# Mutating a minibinder against a CRM domain-containing protein

The target is a CRM domain-containing protein from Bacillota.

Target sequence: MLTGKQKSELRGIAQTRKPLFQMGKDAISENLIKTISDSLEAHELVKVSLLKTCAITANEAAVTISAATHSEVVQVIGRTFTLYRRSKKNKLGL

Starting binder sequence: SREADLERVGRTLARMLEKALKNEKSVELLRALRDLIYLVKDDMEEIGGDPNLIEALKEMHGQAQELLEEAERR

A model of the two together, with the target as the first chain:
Amino acid sequence: MLTGKQKSELRGIAQTRKPLFQMGKDAISENLIKTISDSLEAHELVKVSLLKTCAITANEAAVTISAATHSEVVQVIGRTFTLYRRSKKNKLGL
Amino acid sequence: SREADLERVGRTLARMLEKALKNEKSVELLRALRDLIYLVKDDMEEIGGDPNLIEALKEMHGQAQELLEEAERR
Repeated sequence: MLTGKQKSELRGIAQTRKPLFQMGKDAISENLIKTISDSLEAHELVKVSLLKTCAITANEAAVTISAATHSEVVQVIGRTFTLYRRSKKNKLGL
Repeated sequence: SREADLERVGRTLARMLEKALKNEKSVELLRALRDLIYLVKDDMEEIGGDPNLIEALKEMHGQAQELLEEAERR
């Protein structure tokens, strides 16, 4: 879905963003999915970091959460992944 | 290094794809898996990474696409 241009623009924006969520040893819950989904609607671009206590990889989390929130993975770097979802307001204009 | 990071990501995705080949997965999960495989392939190409790894990622993307198409027909 994301074009190369959109990917590049989103990565530039994400570079200055702090992670909004940190994942620990707890499983991916419905509450976490809802909270991330609400944040995507509000901000369109959400960065998530995995604490060292997290049992799954950033790739596993990125696939599972992007599928559940109907969002796009912008990048996975180390223990951090970034999601994008266009909101009704189209705040980033992509 | 970025290439080493992408290689590690690719191995994890290969394991996830193996599981998807053995066990039925949702359309949404297969789409997300296919898209992340493509993202990693595209990034590996951008940095001029190992052509053998790039080819393996292309094959994985094709396998994920076939699984997705099969799941969409159910």

All structures and binding effects here are model predictions, so experiments might show something different.

## 1. Isoleucine in place of Thr12

If you put isoleucine in place of Thr12 in the binder's first helix, predicted binding stays put. Threonine rests against the target's Thr57 and Asn59, while isoleucine keeps only the Thr57 contact. Trading a hydroxyl for more hydrocarbon appears to buy nothing, and the starting design remains the incumbent, the best so far.

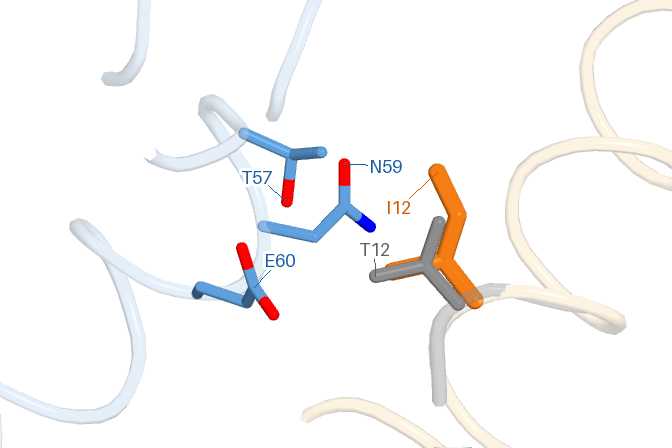
Isoleucine (orange) in place of the binder's Thr12 (gray), with target residues Thr57, Asn59 and Glu60 in blue. Dashes in these pictures mark polar contacts in a single prediction; the discussion ignores those that don't recur across predictions.

## 2. Aspartate in place of Leu39

From what the model says, aspartate in place of Leu39 likely diminishes binding greatly. This second-helix leucine lies against the target's Lys7 and Val73. The mutant cannot be placed reliably on the target, so it is only an inference that this design depends on that nonpolar contact. Leucine stays.

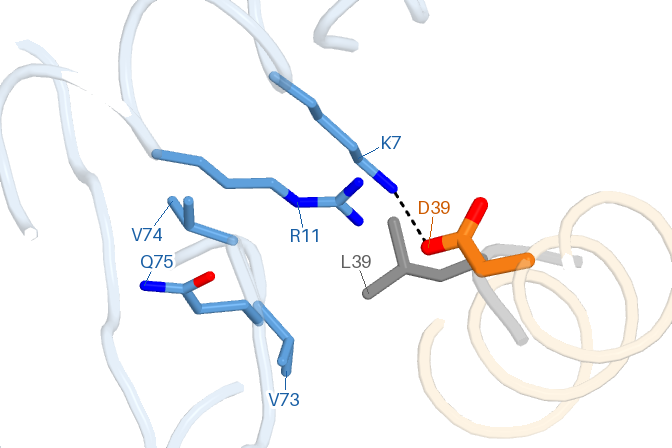
Aspartate in place of Leu39, with the target's Lys7, Arg11 and Val73.

## 3. Leucine in place of Glu28

Leucine in place of Glu28 versus the incumbent: predicted to be far weaker. Glutamate, on the second helix, touches the target's Ala67. Leucine might seem a natural partner for alanine, yet the model finds no dependable arrangement for the complex. The original contact does not explain the drop, and the mutation is discarded.

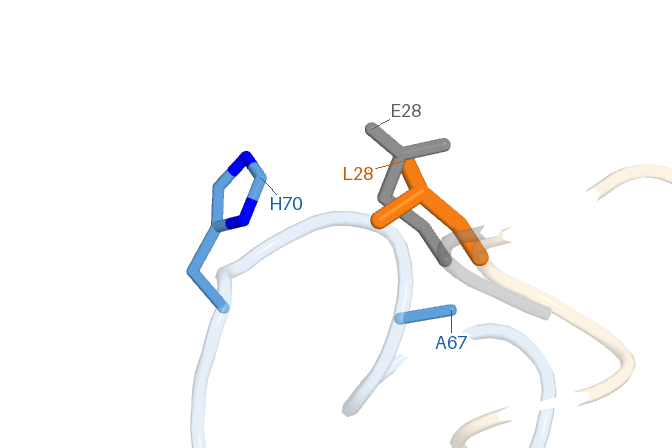
Leucine in place of Glu28, with the target's Ala67 and His70.

## 4. Glycine in place of Ala32

With glycine in place of Ala32, modelled binding weakens. Alanine sits on the second helix against the target's Val63 and Ala67, whereas glycine only grazes Val63. The binder's Glu28 also loses Ala67, and new contacts with the target's Asn59 and Val76 do not compensate. The methyl group probably both fills space and steadies the helix, and alanine is retained.

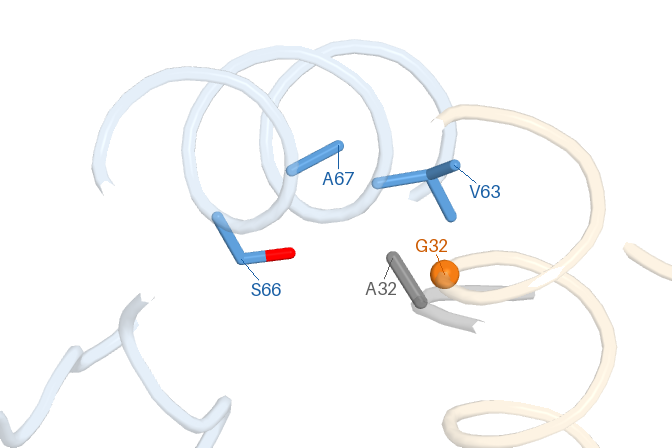
Glycine in place of Ala32, with the target's Val63, Ser66 and Ala67.

## 5. Glutamate in place of Asp43

Consider glutamate in place of Asp43. Relative to the incumbent, predicted affinity is sharply lowered. From the second helix, aspartate forms salt bridges with the target's Lys7 and Arg11, while the mutant's position on the target is uncertain. Both side chains are negative, which suggests that length matters here as well as charge. Aspartate stays.

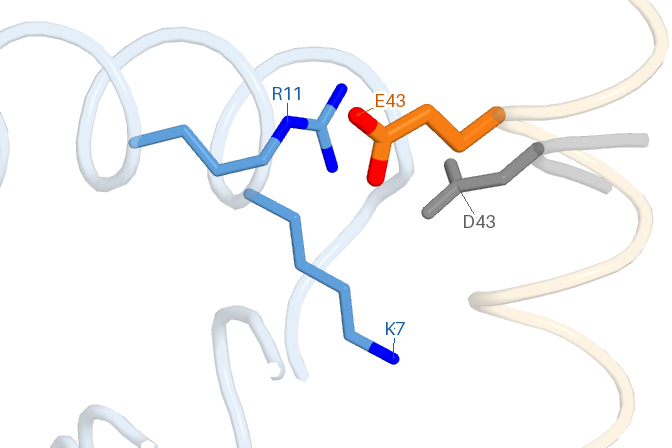
Glutamate in place of Asp43, with the target's Lys7 and Arg11.

## 6. Glycine in place of Leu29

If you put glycine in place of Leu29, computed binding goes down steeply. Leucine, on the second helix, covers the target's Val63, and without it no trustworthy complex emerges. Removing the side chain plausibly costs both hydrophobic contact and helix stability. The incumbent stands.

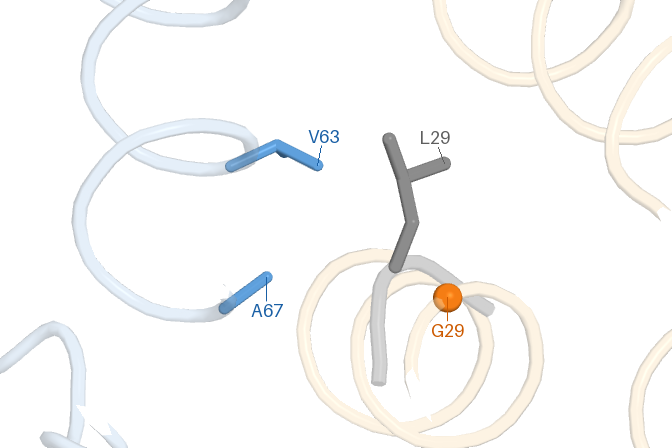
Glycine in place of Leu29, laid onto the earlier design's pose, with the target's Val63 and Ala67.

## 7. Tyrosine in place of Glu46

From what the model says, tyrosine in place of Glu46 likely diminishes binding severely. This second-helix glutamate makes a salt bridge with the target's Lys7, which a neutral ring cannot reproduce. Lost charge or added bulk could be responsible, but the mutant's placement is too uncertain to tell. Glutamate is kept.

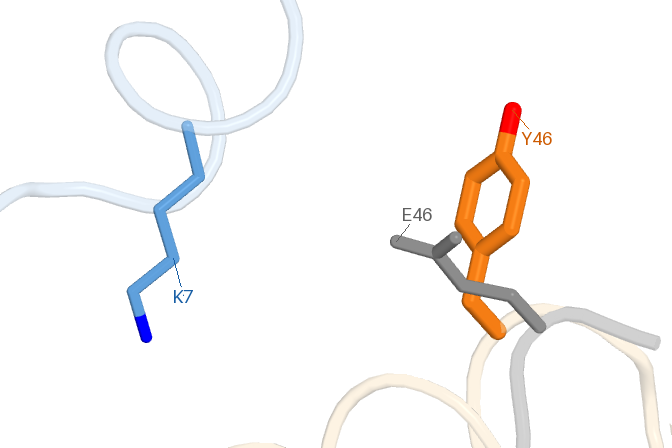
Tyrosine in place of Glu46, with the target's Lys7.

## 8. Lysine in place of Leu21

Lysine in place of Leu21 versus the incumbent: predicted to be stronger. Neither residue at this first-helix position touches the target consistently. Elsewhere, the binder's Leu13 and Met16 gain contact with the target's Asn59, while the binder's Glu28 leaves the target's Ala67.

The benefit seems indirect. Perhaps lysine suits a position open to water, or subtly shifts the helices. This mutant becomes the incumbent.

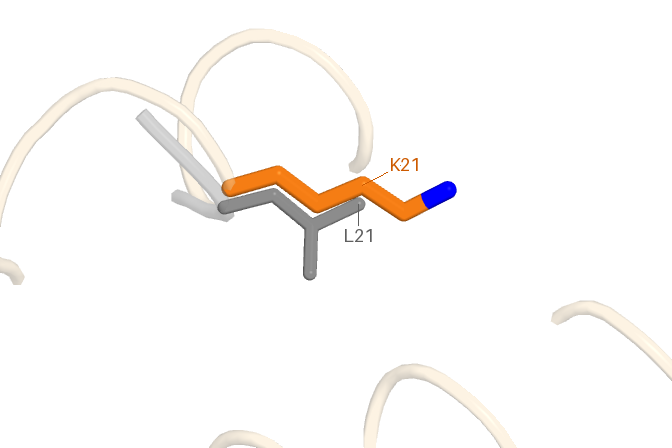
Lysine in place of Leu21, with no target residue close enough to be drawn.

## 9. Glutamine in place of Leu39

With glutamine in place of Leu39, predicted binding weakens greatly. Leucine meets the target's Lys7 and Val73, but the model cannot settle on a bound position for the mutant. In this design, a polar amide may be a poor substitute against valine and the hydrocarbon stem of lysine. Leucine remains.

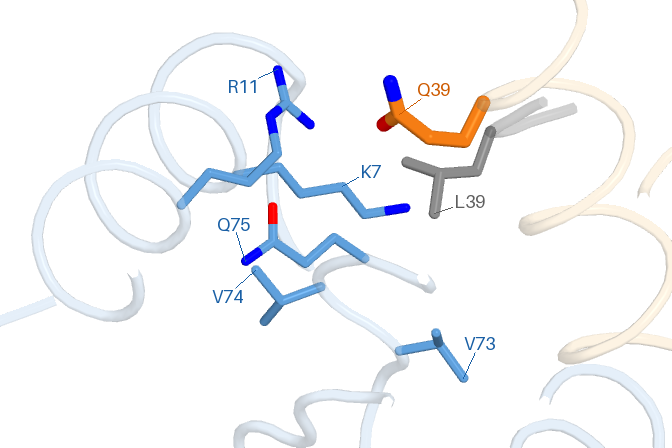
Glutamine in place of Leu39, with the target's Lys7, Arg11 and Val73.

## 10. Tyrosine in place of Leu29

Consider tyrosine in place of Leu29. Relative to the incumbent, computed affinity is raised. Tyrosine lies against the target's Val63 just as leucine does, and gains no new partner. Taken with the glycine mutant, this suggests that the position rewards a broad side chain that covers the valine well. Tyr29 is carried forward with Lys21.

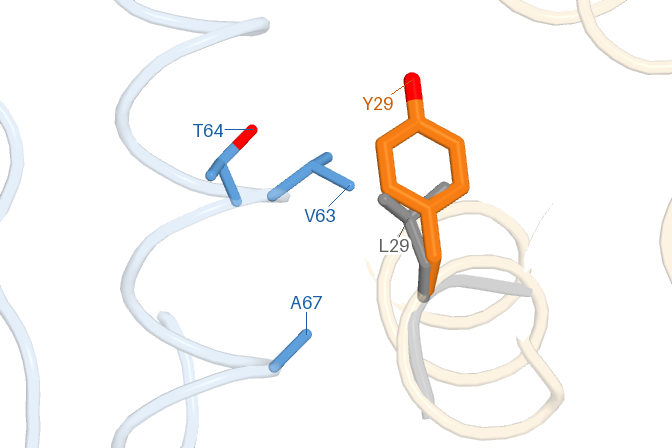
Tyrosine in place of Leu29, with the target's Val63, Thr64 and Ala67.

## 11. Tyrosine in place of Leu39

If you put tyrosine in place of Leu39, predicted binding goes down a long way. Tyrosine keeps the contact with the target's Lys7, reaches its Met1 and hydrogen-bonds to its Leu2 backbone, but gives up its Val73.

The binder's Val9 and Leu36 also lose the target's Asn59, and the binder's Ala32 loses the target's Ala67. The ring may win local contacts at the expense of the wider fit. It is not kept.

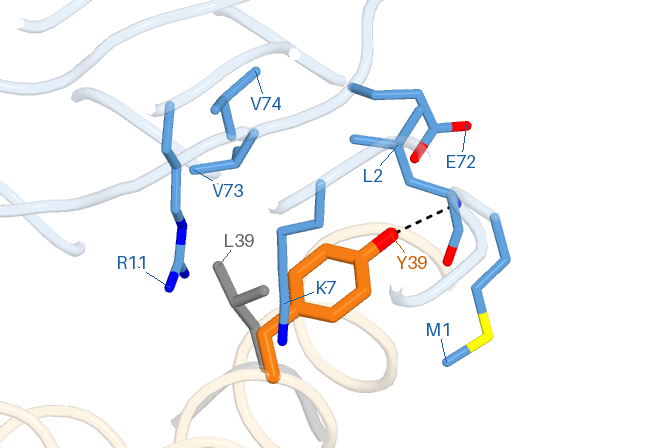
Tyrosine in place of Leu39, with the target's Met1, Leu2, Lys7 and Val73.

## 12. Proline in place of Arg2

From what the model says, proline in place of Arg2 likely has no real effect on binding. Arginine, at the start of the first helix, sits near the target's Arg11, another positive charge. Proline removes that pairing but makes no lasting contact itself, so any repulsion relieved seems minor. The incumbent keeps arginine.

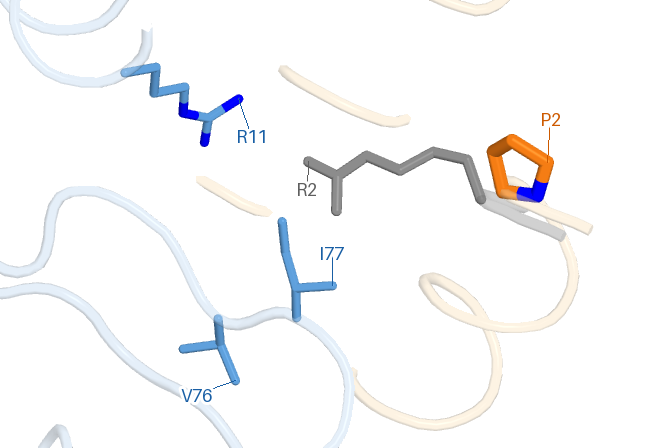
Proline in place of Arg2, with the target's Arg11, Val76 and Ile77.

## 13. Glycine in place of Asp42

Glycine in place of Asp42 versus the incumbent: about equivalent in predicted binding. The second helix loses a salt bridge to the target's Lys7. Meanwhile, the binder's Arg2 and Asp35 move away from like charges, the former gaining a hydrogen bond to the target's Val76 backbone and the latter losing touch with its Met1. These changes may cancel, or the bridge may be dispensable. Aspartate stays.

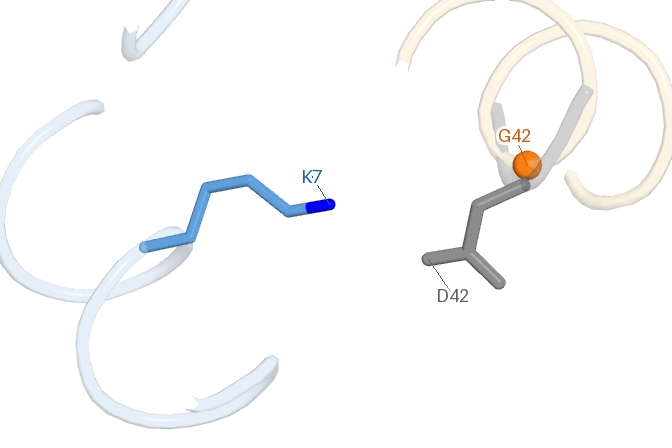
Glycine in place of Asp42, with the target's Lys7.

## 14. Glutamate in place of Asp43

With glutamate in place of Asp43, now alongside Lys21 and Tyr29, modelled binding again weakens sharply. Glutamate touches the target's Arg11, but the salt bridges to that residue and to Lys7 are gone. New contacts with the target's Val73, Val76 and Ile77 do not make up the loss. The extra methylene probably carries the charge out of position, and aspartate is retained.

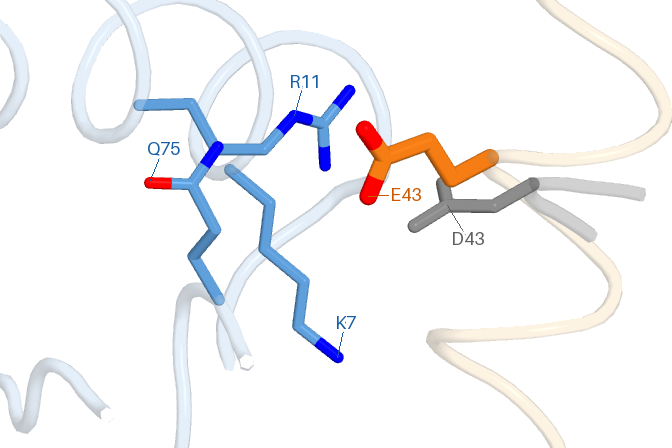
Glutamate in place of Asp43, with the target's Lys7, Arg11 and Gln75.

## 15. Glutamate in place of Asp5

Consider glutamate in place of Asp5. Relative to the incumbent, expected affinity is neither raised nor lowered appreciably. Either acid reaches from the first helix to hydrogen-bond with the backbone of the target's Gly78. This loop contact apparently tolerates the added length that binder position 43 does not. The incumbent is unchanged.

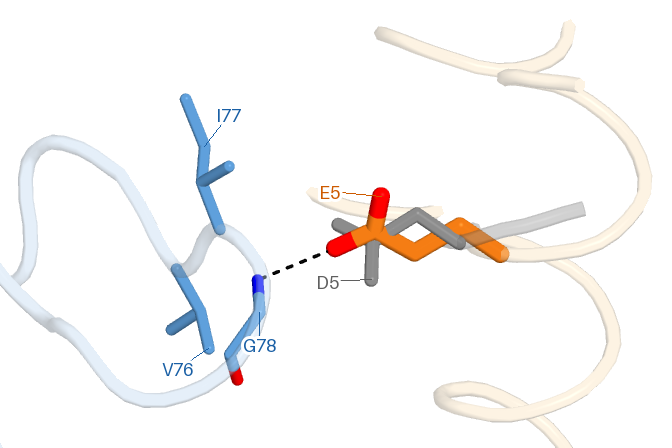
Glutamate in place of Asp5, with the target's Val76, Ile77 and Gly78.

## 16. Tryptophan in place of Met16

If you put tryptophan in place of Met16, predicted binding goes down drastically. Methionine extends from the first helix across the target's Asn59, Glu60 and Val63. A rigid double ring may not fit where that flexible chain does, although there is no reliable model of the mutant complex to confirm crowding. Methionine stays.

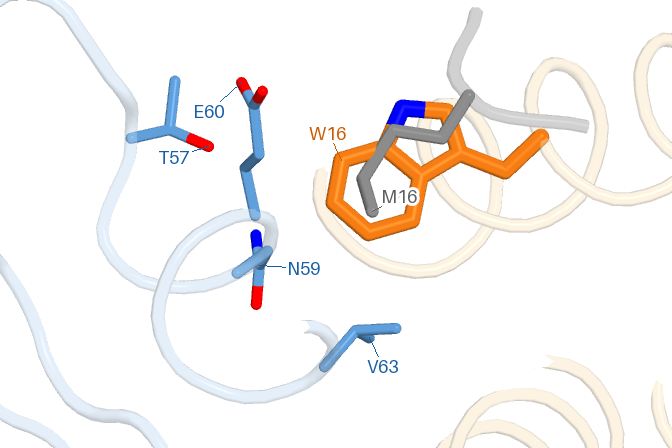
Tryptophan in place of Met16, with the target's Thr57, Asn59, Glu60 and Val63.

## 17. Glutamine in place of Val9

From what the model says, glutamine in place of Val9 likely enhances binding. Valine, on the first helix, touches the target's Asn59 but can hydrogen-bond to it only through the backbone. Glutamine also touches and hydrogen-bonds to Asn59, and it reaches the target's Val76, resting against that residue and bonding to its backbone.

The binder's Arg2 gains a hydrogen bond to the same backbone, while its Leu13 loses the target's Asn59. The longer, amide-tipped side chain probably helps by spanning a target helix and strand. Gln9 joins the incumbent.

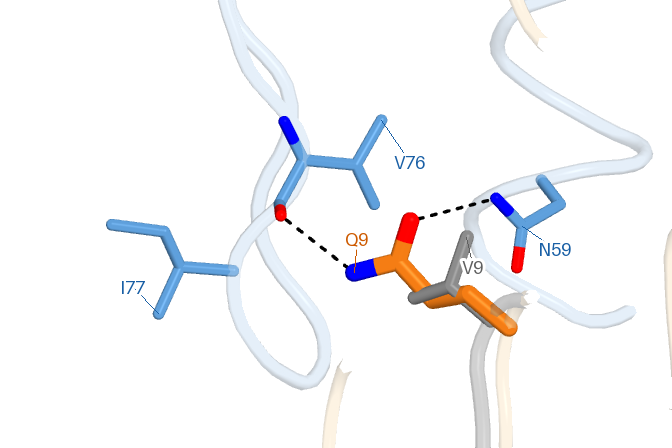
Glutamine in place of Val9, with the target's Asn59, Val76 and Ile77.

## 18. Asparagine in place of Asp5

Asparagine in place of Asp5 versus the incumbent: predicted to be roughly equivalent. The hydrogen bond to the target's Gly78 disappears, as do the contacts from the binder's Arg2 and Gln9 to the target's Val76. These losses do not explain the steady outcome, and they caution against crediting Val76 alone for glutamine's benefit. Aspartate remains.

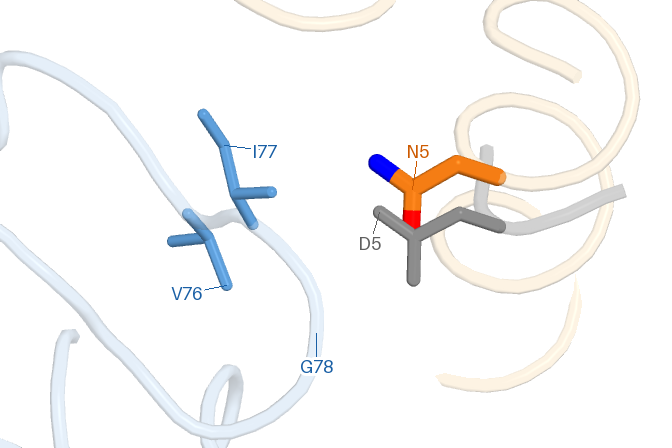
Asparagine in place of Asp5, with the target's Val76, Ile77 and Gly78.

## 19. Aspartate in place of Leu39

With aspartate in place of Leu39, now alongside Gln9, Lys21 and Tyr29, computed binding holds steady. Aspartate loses the target's Val73 but still touches its Lys7, adding a salt bridge there. The binder's Leu36 gains the target's Val76, while the binder's Arg2, Ala32 and Leu33 shed contacts.

The same mutation is predicted to be very costly in the starting design. Perhaps the rest of the interface is now secure enough to trade a nonpolar contact for a charged one. The incumbent keeps leucine.

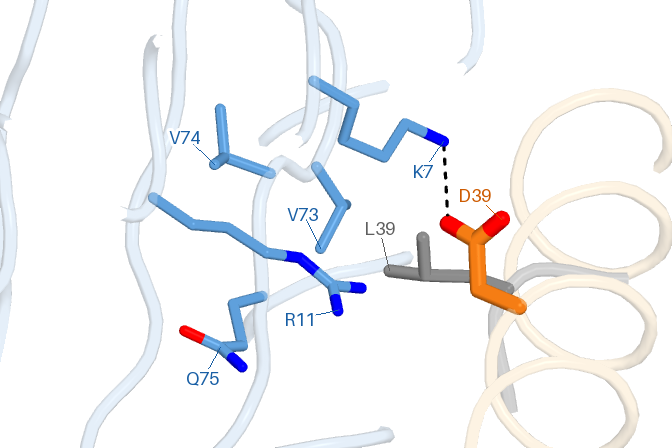
Aspartate in place of Leu39, with the target's Lys7, Arg11 and Val73.

## What this target wants from a binder

The best design carries glutamine in place of Val9, lysine in place of Leu21 and tyrosine in place of Leu29. It is predicted to bind far better than the start, with a confidently modelled interface.

Final binder sequence: SREADLERQGRTLARMLEKAKKNEKSVEYLRALRDLIYLVKDDMEEIGGDPNLIEALKEMHGQAQELLEEAERR

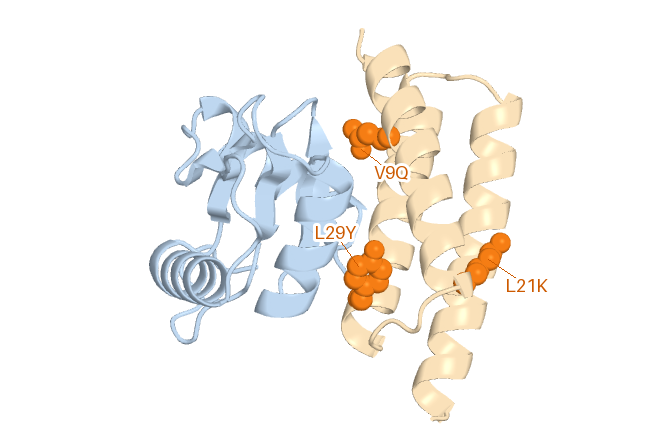
The final complex, with the target pale blue, the binder pale orange and the side chains that differ from the start as orange spheres.

The predictions favor close nonpolar coverage of the target helix bearing Val63 and Ala67, supplied by the binder's flexible Met16, broad Tyr29 and small Ala32. They also favor two polar anchors: glutamine at binder position 9, reaching the target's Asn59 and Val76, and a short aspartate at position 43, pairing with the target's Lys7 and Arg11. No replacement tried beats leucine at binder position 39, and lysine is preferred to leucine at position 21, away from the interface.

Binder positions 2, 5, 12 and 42 tolerate the mutations tried. The predictions argue against glycine at 29 or 32, tryptophan at 16, leucine at 28, glutamine or tyrosine at 39, glutamate at 43 and tyrosine at 46. They accept aspartate at 39 in the final design but not in the starting one, so each preference is best judged in the binder that will carry it.